The target is a tetratricopeptide repeat protein from Stenotrophomonas.

Target sequence: MDIRSAKLLLESGDLDGARKQLLEIVERDPSSERAWLLLVGLGFRTNDANLSLQALRQLEKIRPRDAFVVSGLVDCLIQLERYGEAKEVIRAFSDAAVPGTPAHDTVLQEHRRALQFINDRLEAAGKSSGSP

Starting nanobody, numbered sequentially along the chain: EVQLVESGGGLVQPGGSLRLSCAASGFTFRPRMQIGWVRRAPGKGEELVAYIQLFDLSTDYADSVKGRFTISADISKNTAYLQMNSLRVEDTAVYYCAKWHRTPVERSVHWGQGTLVTVSS

Predicted starting complex, target first:
């Protein structure tokens, strides 16, 4: 029961087998970044954003304030229409960011676009709910 | 502006090796992106050679290159790589880096300008 076996199952298209092995791996070793990353991908491949979100929350504990993990969290929460939570993840990342580097500025710009998308969806939902 | 810039192409003898790089600018690598290499050989159509899923770094390869080529990515450097070993004359092509991105906020494909790989004795 190891990462290589789970990767081979993913490559062969045995997604249920891969899921079982990956969950067993992280049960034994909750600090396995590689196994959690594979679970994120599996969740996206099987249209299971809740699985991806679960795995990303675990990765967040291992790599706090990691921009890549934060981007994944935001994407999952938007897909699940959990917009309030997505906005909080963006806010917390922005509050912790170190301003003034090109990488930091690029990531902040990407989050501004995500915030605009979220706000447009919330405005549209409010208009639909508030009309007739 | 979103750019993908390939480098590392050139002339190499059969059995030789090359390492292609694909550097991203104007965006950062994100979990729901895939980065891949597509090649176009003279007189042939496009062939997806390899791609990598950025969220778990899982890879897939065309049968023609399995065991010889390795795709990888360095998230912190916004760069993907194609290590090409045991090169054959049939690997001669222009190699394009491509990025696919499919999220609730974006559905896009972007292409690099290509880098020529020539395998000839």

Every structure here is a computed model, and every binding outcome is a prediction rather than a measurement.

## Val105Ala

The first mutant shortens Val105, a residue in the binder's CDR3 loop that rests against the target's Phe117. With Val105Ala, the modeled complex seems about as tightly bound as before. Alanine still reaches Phe117, so valine's extra methyl groups appear to add little. The starting design remains the baseline.

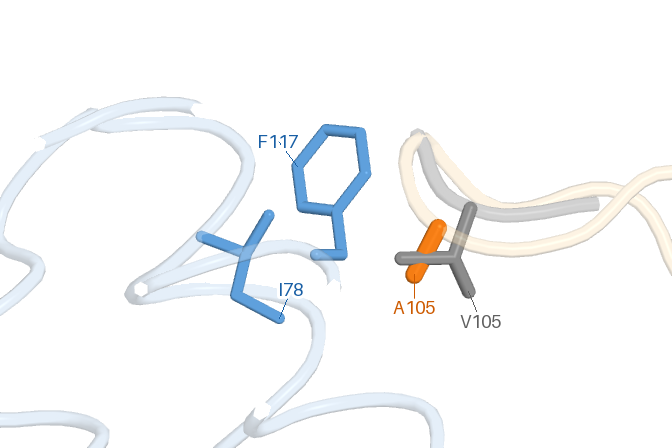
Val105Ala, with the old side chain in gray, the new one in orange, and target residues Ile78 and Phe117 in blue. The close-ups each come from a single predicted structure, whose polar contacts are dashed; the description keeps to bonds found in a majority of the models.

## Asp56Ile

In CDR2, Asp56 lies against the target's Leu37 and Leu38 and makes a backbone hydrogen bond to its Arg34. Carrying Asp56Ile, the binder is predicted to bind less readily. Isoleucine might look like a natural partner for leucines, but the mutant has no reliable pose to explain the loss. Aspartate stays.

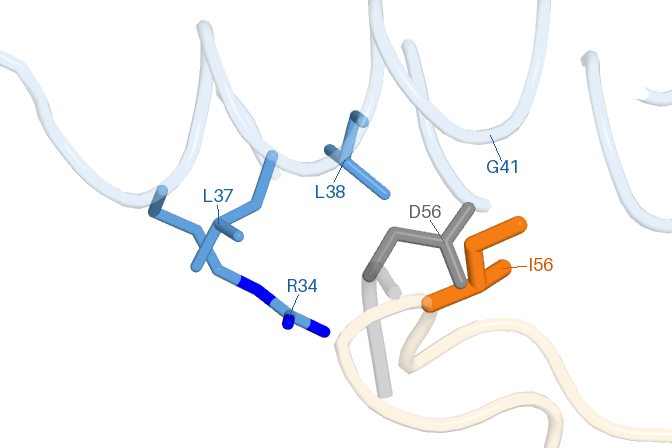
Asp56Ile laid onto the baseline's pose, beside target residues Arg34, Leu37, Leu38 and Gly41.

## Arg32Lys

Arg32 in CDR1 touches the target's Phe44 and Asp75 and hydrogen-bonds to its Gln79. With lysine here, predicted affinity is essentially flat. Lys32 keeps the Phe44 contact and the hydrogen bond but loses Asp75. Nearby, the binder's Pro31 and Phe55 pick up the target's Phe44 and Arg45, respectively, perhaps compensating. The baseline is unchanged.

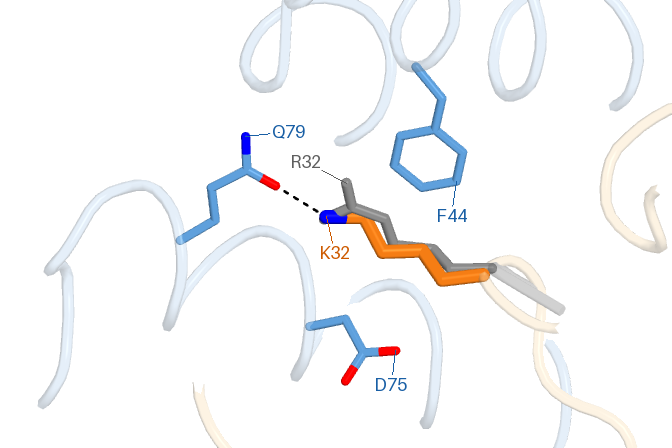
Arg32Lys with target residues Phe44, Asp75 and Gln79.

## Arg32Tyr

This mutant replaces the same arginine with a neutral aromatic ring. The modeled complex seems about as tightly bound. Tyrosine contacts the target's Phe44, Asp75 and Cys76 without bonding to Gln79, and the binder's Pro31 slips off target Ser71. Position 32 apparently does not need a positive charge, though the substitution is not kept.

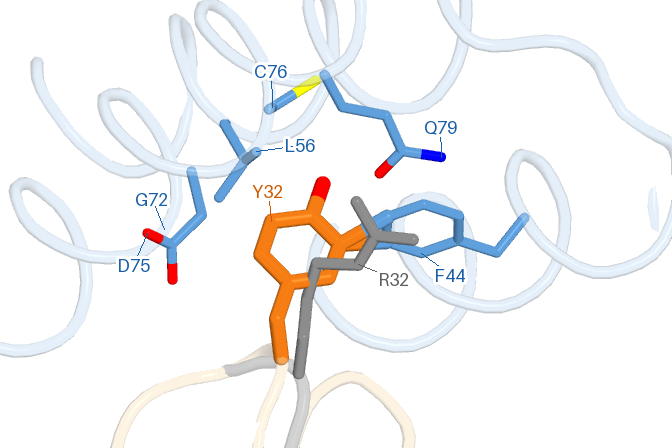
Arg32Tyr among target residues including Phe44, Asp75, Cys76 and Gln79.

## Pro31Phe and Asp56Tyr

Pro31 in CDR1 nestles against the target's Phe68, Ser71 and Gly72, while the binder's Asp56 sits by target Leu37 and Leu38. With Pro31Phe and Asp56Tyr, the binder is expected to bind less readily. No dependable pose emerges. The rings may crowd the interface, but neither can be blamed individually, and both are dropped.

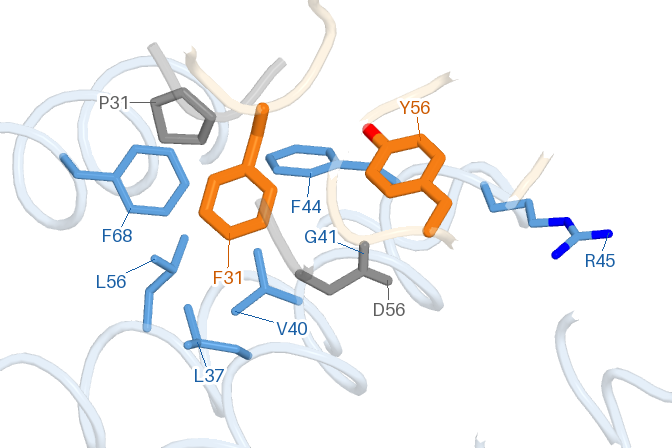
Pro31Phe and Asp56Tyr with target residues including Leu37, Phe44 and Phe68.

## Asp56Trp and Pro104Tyr

Here Asp56Trp is paired with Pro104Tyr, which replaces a CDR3 proline lying against the target's Ile78 and Gln79. Predicted affinity goes down, and the baseline stands. The pose is too uncertain to show why. The result fits a dislike of hydrophobic bulk at binder position 56, although losing the proline could also be responsible.

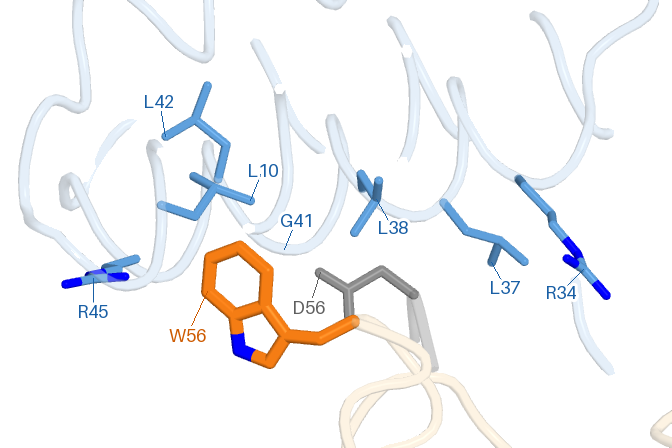
Asp56Trp with target residues including Arg34, Leu37, Leu38 and Arg45.

## Arg32Leu and Phe55Tyr

Both substitutions border the target's Phe44. The binder's Arg32 also reaches target Asp75 and Gln79, while Phe55 in CDR2 also covers target Val40 and Gly41. With Arg32Leu and Phe55Tyr, the modeled complex seems more tightly bound, and this mutant becomes the baseline.

Leucine keeps the Phe44 and Asp75 contacts, and tyrosine stays over Gly41 and Phe44. Elsewhere, the binder's Arg30 gains a hydrogen bond to the backbone of target Ser71, and its Pro104 meets target Phe117. Leucine may be a better hydrophobic neighbor for Phe44, but the credit belongs to the pair.

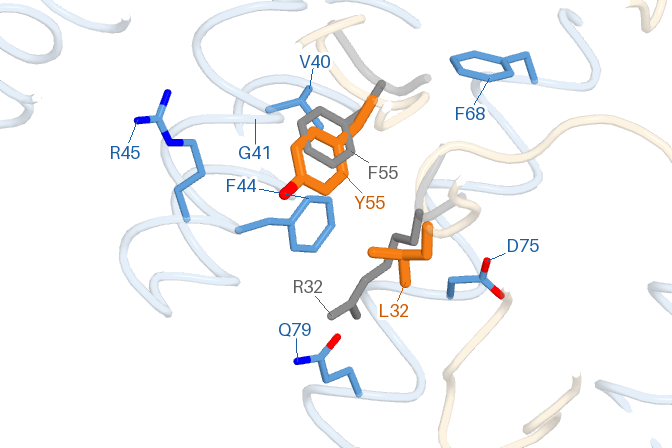
Arg32Leu and Phe55Tyr with target residues including Gly41, Phe44 and Asp75.

## Thr28Asn and Glu106Asp

Thr28 in CDR1 touches the target's Thr106 and Val107 and hydrogen-bonds to its Glu110 through both backbone and side chain. The binder's Glu106, in CDR3, only grazes target Arg113. With Thr28Asn and Glu106Asp, the binder is predicted to bind much as before.

Asparagine retains Thr106 and the backbone bond, while aspartate makes no lasting contact. The binder's Arg30 and Leu54 also let go of target Ser71 and Phe68, respectively. These losses seem tolerable, but neither substitution is kept.

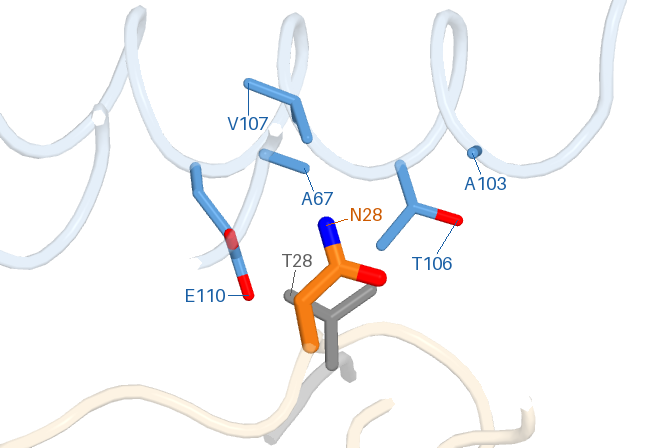
Thr28Asn with target residues including Thr106, Val107 and Glu110.

## Tyr55Arg

The binder's Tyr55, lying across the target's Gly41 and Phe44, now becomes arginine. Predicted affinity falls, so tyrosine stays. Arginine touches the same residues, which suggests that the kind of contact matters. Glycine leaves a flat patch on a helix that a ring can cover well, and a positive charge may be unwelcome near the target's Arg45.

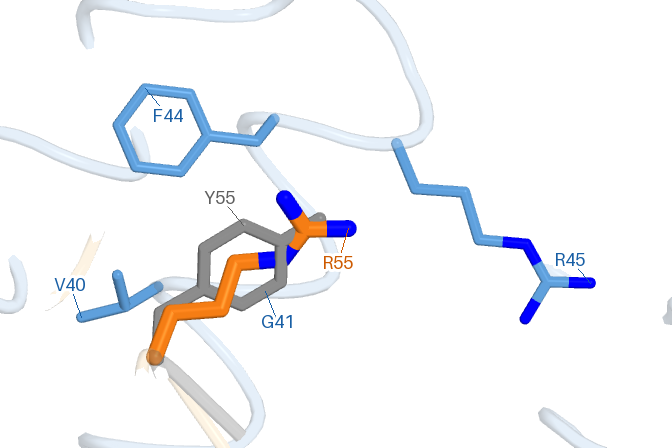
Tyr55Arg with target residues Val40, Gly41, Phe44 and Arg45.

## Gly26Trp and His101Arg

Gly26 in CDR1 just brushes the target's Thr106, and His101 in CDR3 hardly reaches its Asp75. With Gly26Trp and His101Arg, the modeled complex seems about as tightly bound, and the baseline holds.

Tryptophan finds no stable partner, while arginine forms a salt bridge with Asp75. The binder's Pro31 gains target Phe44, and its Val105 gains target Arg113 and Ala114. However, its Thr103 and Pro104 lose Asp75 and Phe117, respectively, so the gains and losses may cancel.

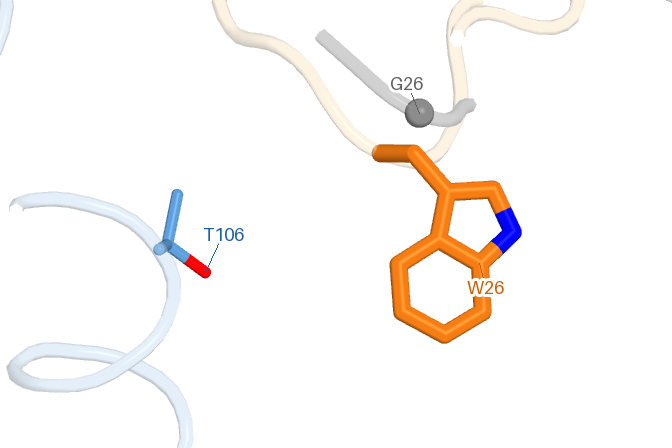
Gly26Trp beside target residue Thr106.

## Phe29Trp

Phe29 in CDR1 makes only glancing contact with the target's Phe68. Carrying Phe29Trp, the binder is predicted to bind more readily, and the substitution joins the baseline.

Tryptophan itself still only skims Phe68. The binder's Thr28 gains target Ala67, while its Arg30 loses the bond to target Ser71 and its Pro104 leaves target Phe117. These shifts do not clearly explain the gain, though the larger ring may help seat the loop.

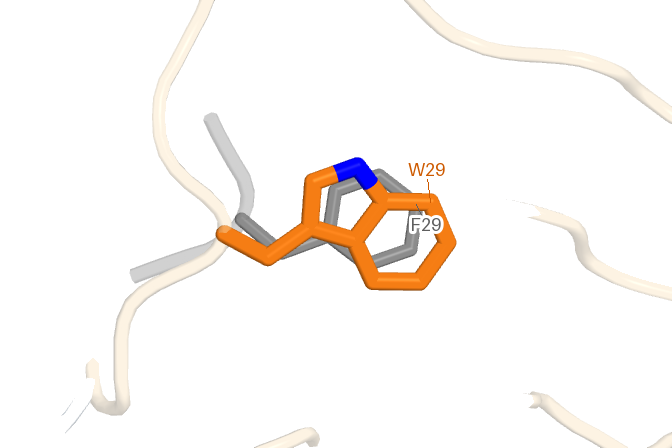
Phe29Trp, with no target residue close enough to draw.

## Gln34Thr

Gln34 in CDR1 has no persistent contact with the target. With threonine in its place, predicted affinity drops sharply, so glutamine stays.

Threonine also sits clear of the target, yet the binder's Thr28 loses target Ala67 and its hydrogen bonds to target Glu110. A new contact between binder Asp56 and target Gly41 does not compensate. Gln34 probably supports the loop shape that presents Thr28.

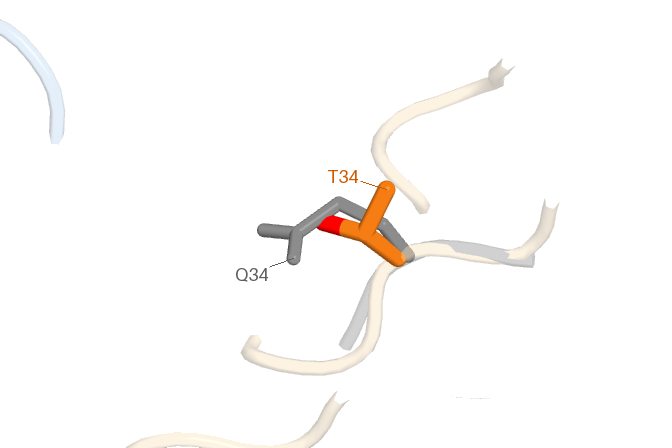
Gln34Thr, with no target residue near enough to show.

## Pro31Ala and Tyr55Phe

In the current baseline, Pro31 touches the target's Phe44, Phe68 and Gly72, and Tyr55 touches its Gly41, Phe44 and Arg45. With Pro31Ala and Tyr55Phe, the modeled complex seems far more loosely bound, and both are discarded.

There is no trustworthy pose to inspect. Phenylalanine at 55 allowed a defined interface in the starting design, which casts suspicion on the loss of proline's rigid ring, but this mutant cannot separate the effects.

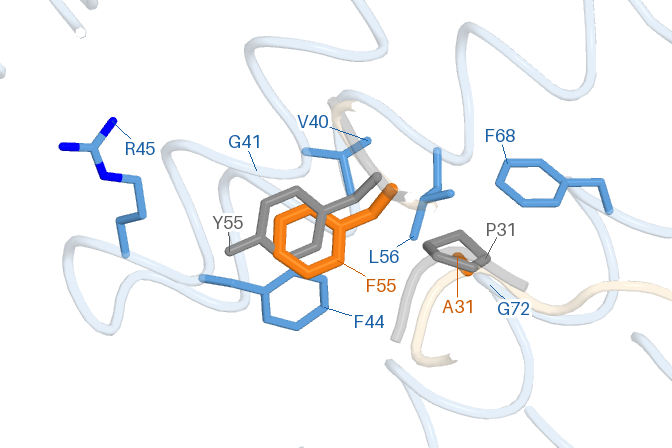
Pro31Ala and Tyr55Phe with target residues including Gly41, Phe44, Phe68 and Gly72.

## Met33Ile

Met33 is another CDR1 residue without a steady partner on the target. With Met33Ile, the binder is expected to bind more readily, making this the new baseline. Isoleucine has no steady partner either, so the contacts offer no explanation. Its stiffer, branched side chain may brace the loop better than flexible methionine does.

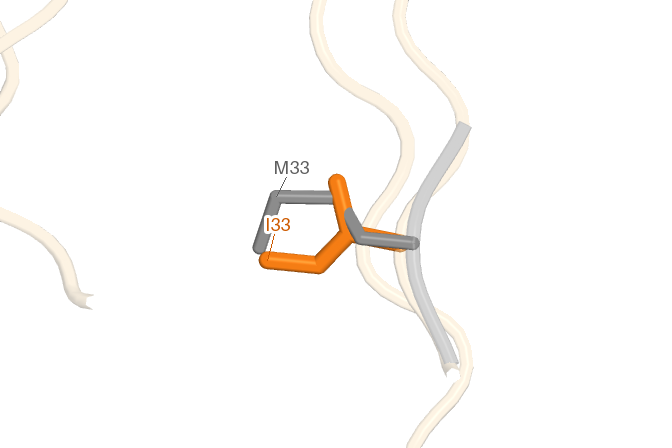
Met33Ile, with no target residue within drawing distance.

## Pro31Met

This mutant changes only the binder's Pro31, set among the target's Phe44, Phe68 and Gly72. With methionine there, predicted affinity goes down, and proline is retained.

Methionine leaves Phe44, reaches the target's Leu56 and Val69, and makes a backbone hydrogen bond to its Ser71. Further contacts appear elsewhere, but target Glu110 loses its side-chain hydrogen bond from binder Thr28 and its salt bridge with binder Arg30. Compact, rigid proline may hold CDR1 in position, which would also fit the mutants containing phenylalanine or alanine here.

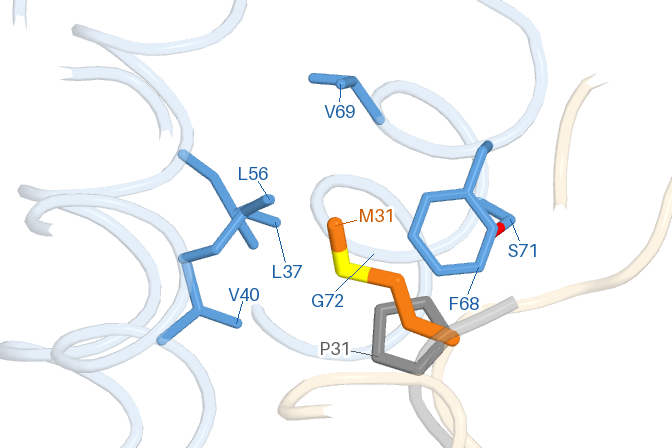
Pro31Met among target residues including Leu56, Phe68, Val69, Ser71 and Gly72.

## Asp56Gly

The binder's Asp56 now only grazes the target's Gly41 and Arg45. With Asp56Gly, the modeled complex seems far more loosely bound, so aspartate stays.

Glycine grazes the same residues, but the binder's Tyr55 loses target Phe44, while its Pro31 gains target Val40. Since larger replacements also fare poorly, alone or in pairs, aspartate may shape CDR2 or complement the target's nearby arginines.

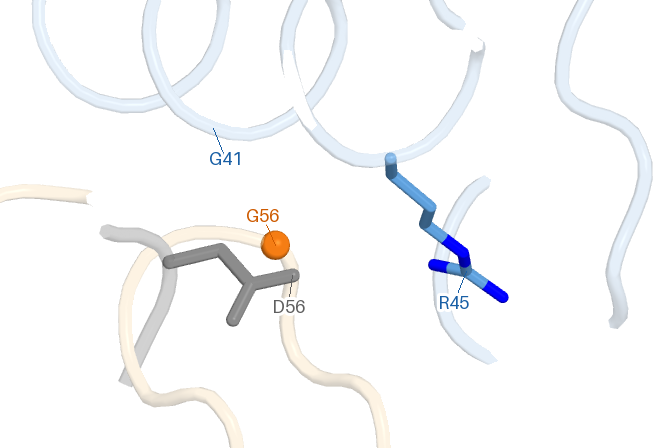
Asp56Gly beside target residues Gly41 and Arg45.

## What the target wants

The best design carries Phe29Trp, Arg32Leu, Met33Ile and Phe55Tyr. It is predicted to bind far better than the starting nanobody, with moderate confidence in the modeled interface.

Final sequence: EVQLVESGGGLVQPGGSLRLSCAASGFTWRPLIQIGWVRRAPGKGEELVAYIQLYDLSTDYADSVKGRFTISADISKNTAYLQMNSLRVEDTAVYYCAKWHRTPVERSVHWGQGTLVTVSS

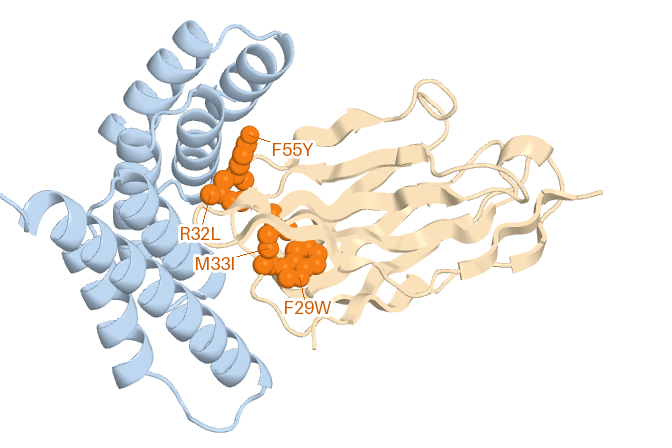
The final complex, with the target in pale blue, the binder in pale orange, and side chains that differ from the start as orange spheres.

The predictions favor a well-supported CDR1 laid across the target's helices. Thr28 hydrogen-bonds to target Glu110, Arg30 forms salt bridges with target Asp75 and Glu110, and Pro31 fits among target Phe44, Phe68 and Gly72. Behind these contacts, the models prefer Trp29, Ile33 and Gln34 in the binder, although they touch the target little or not at all.

Around the target's Gly41 and Phe44, the favored pairing is leucine at binder position 32, which tolerates several side chains, and an aromatic tyrosine at 55. In CDR3, the small hydrophobic Pro104 and Val105 cover the patch around target Ile78 and Phe117, and alanine serves about equally well at 105.

The predictions argue against replacing the binder's Pro31 or Asp56, shortening Gln34 to threonine, or putting arginine at 55. Extra contacts appear to be a poor trade when they displace the ones that anchor CDR1.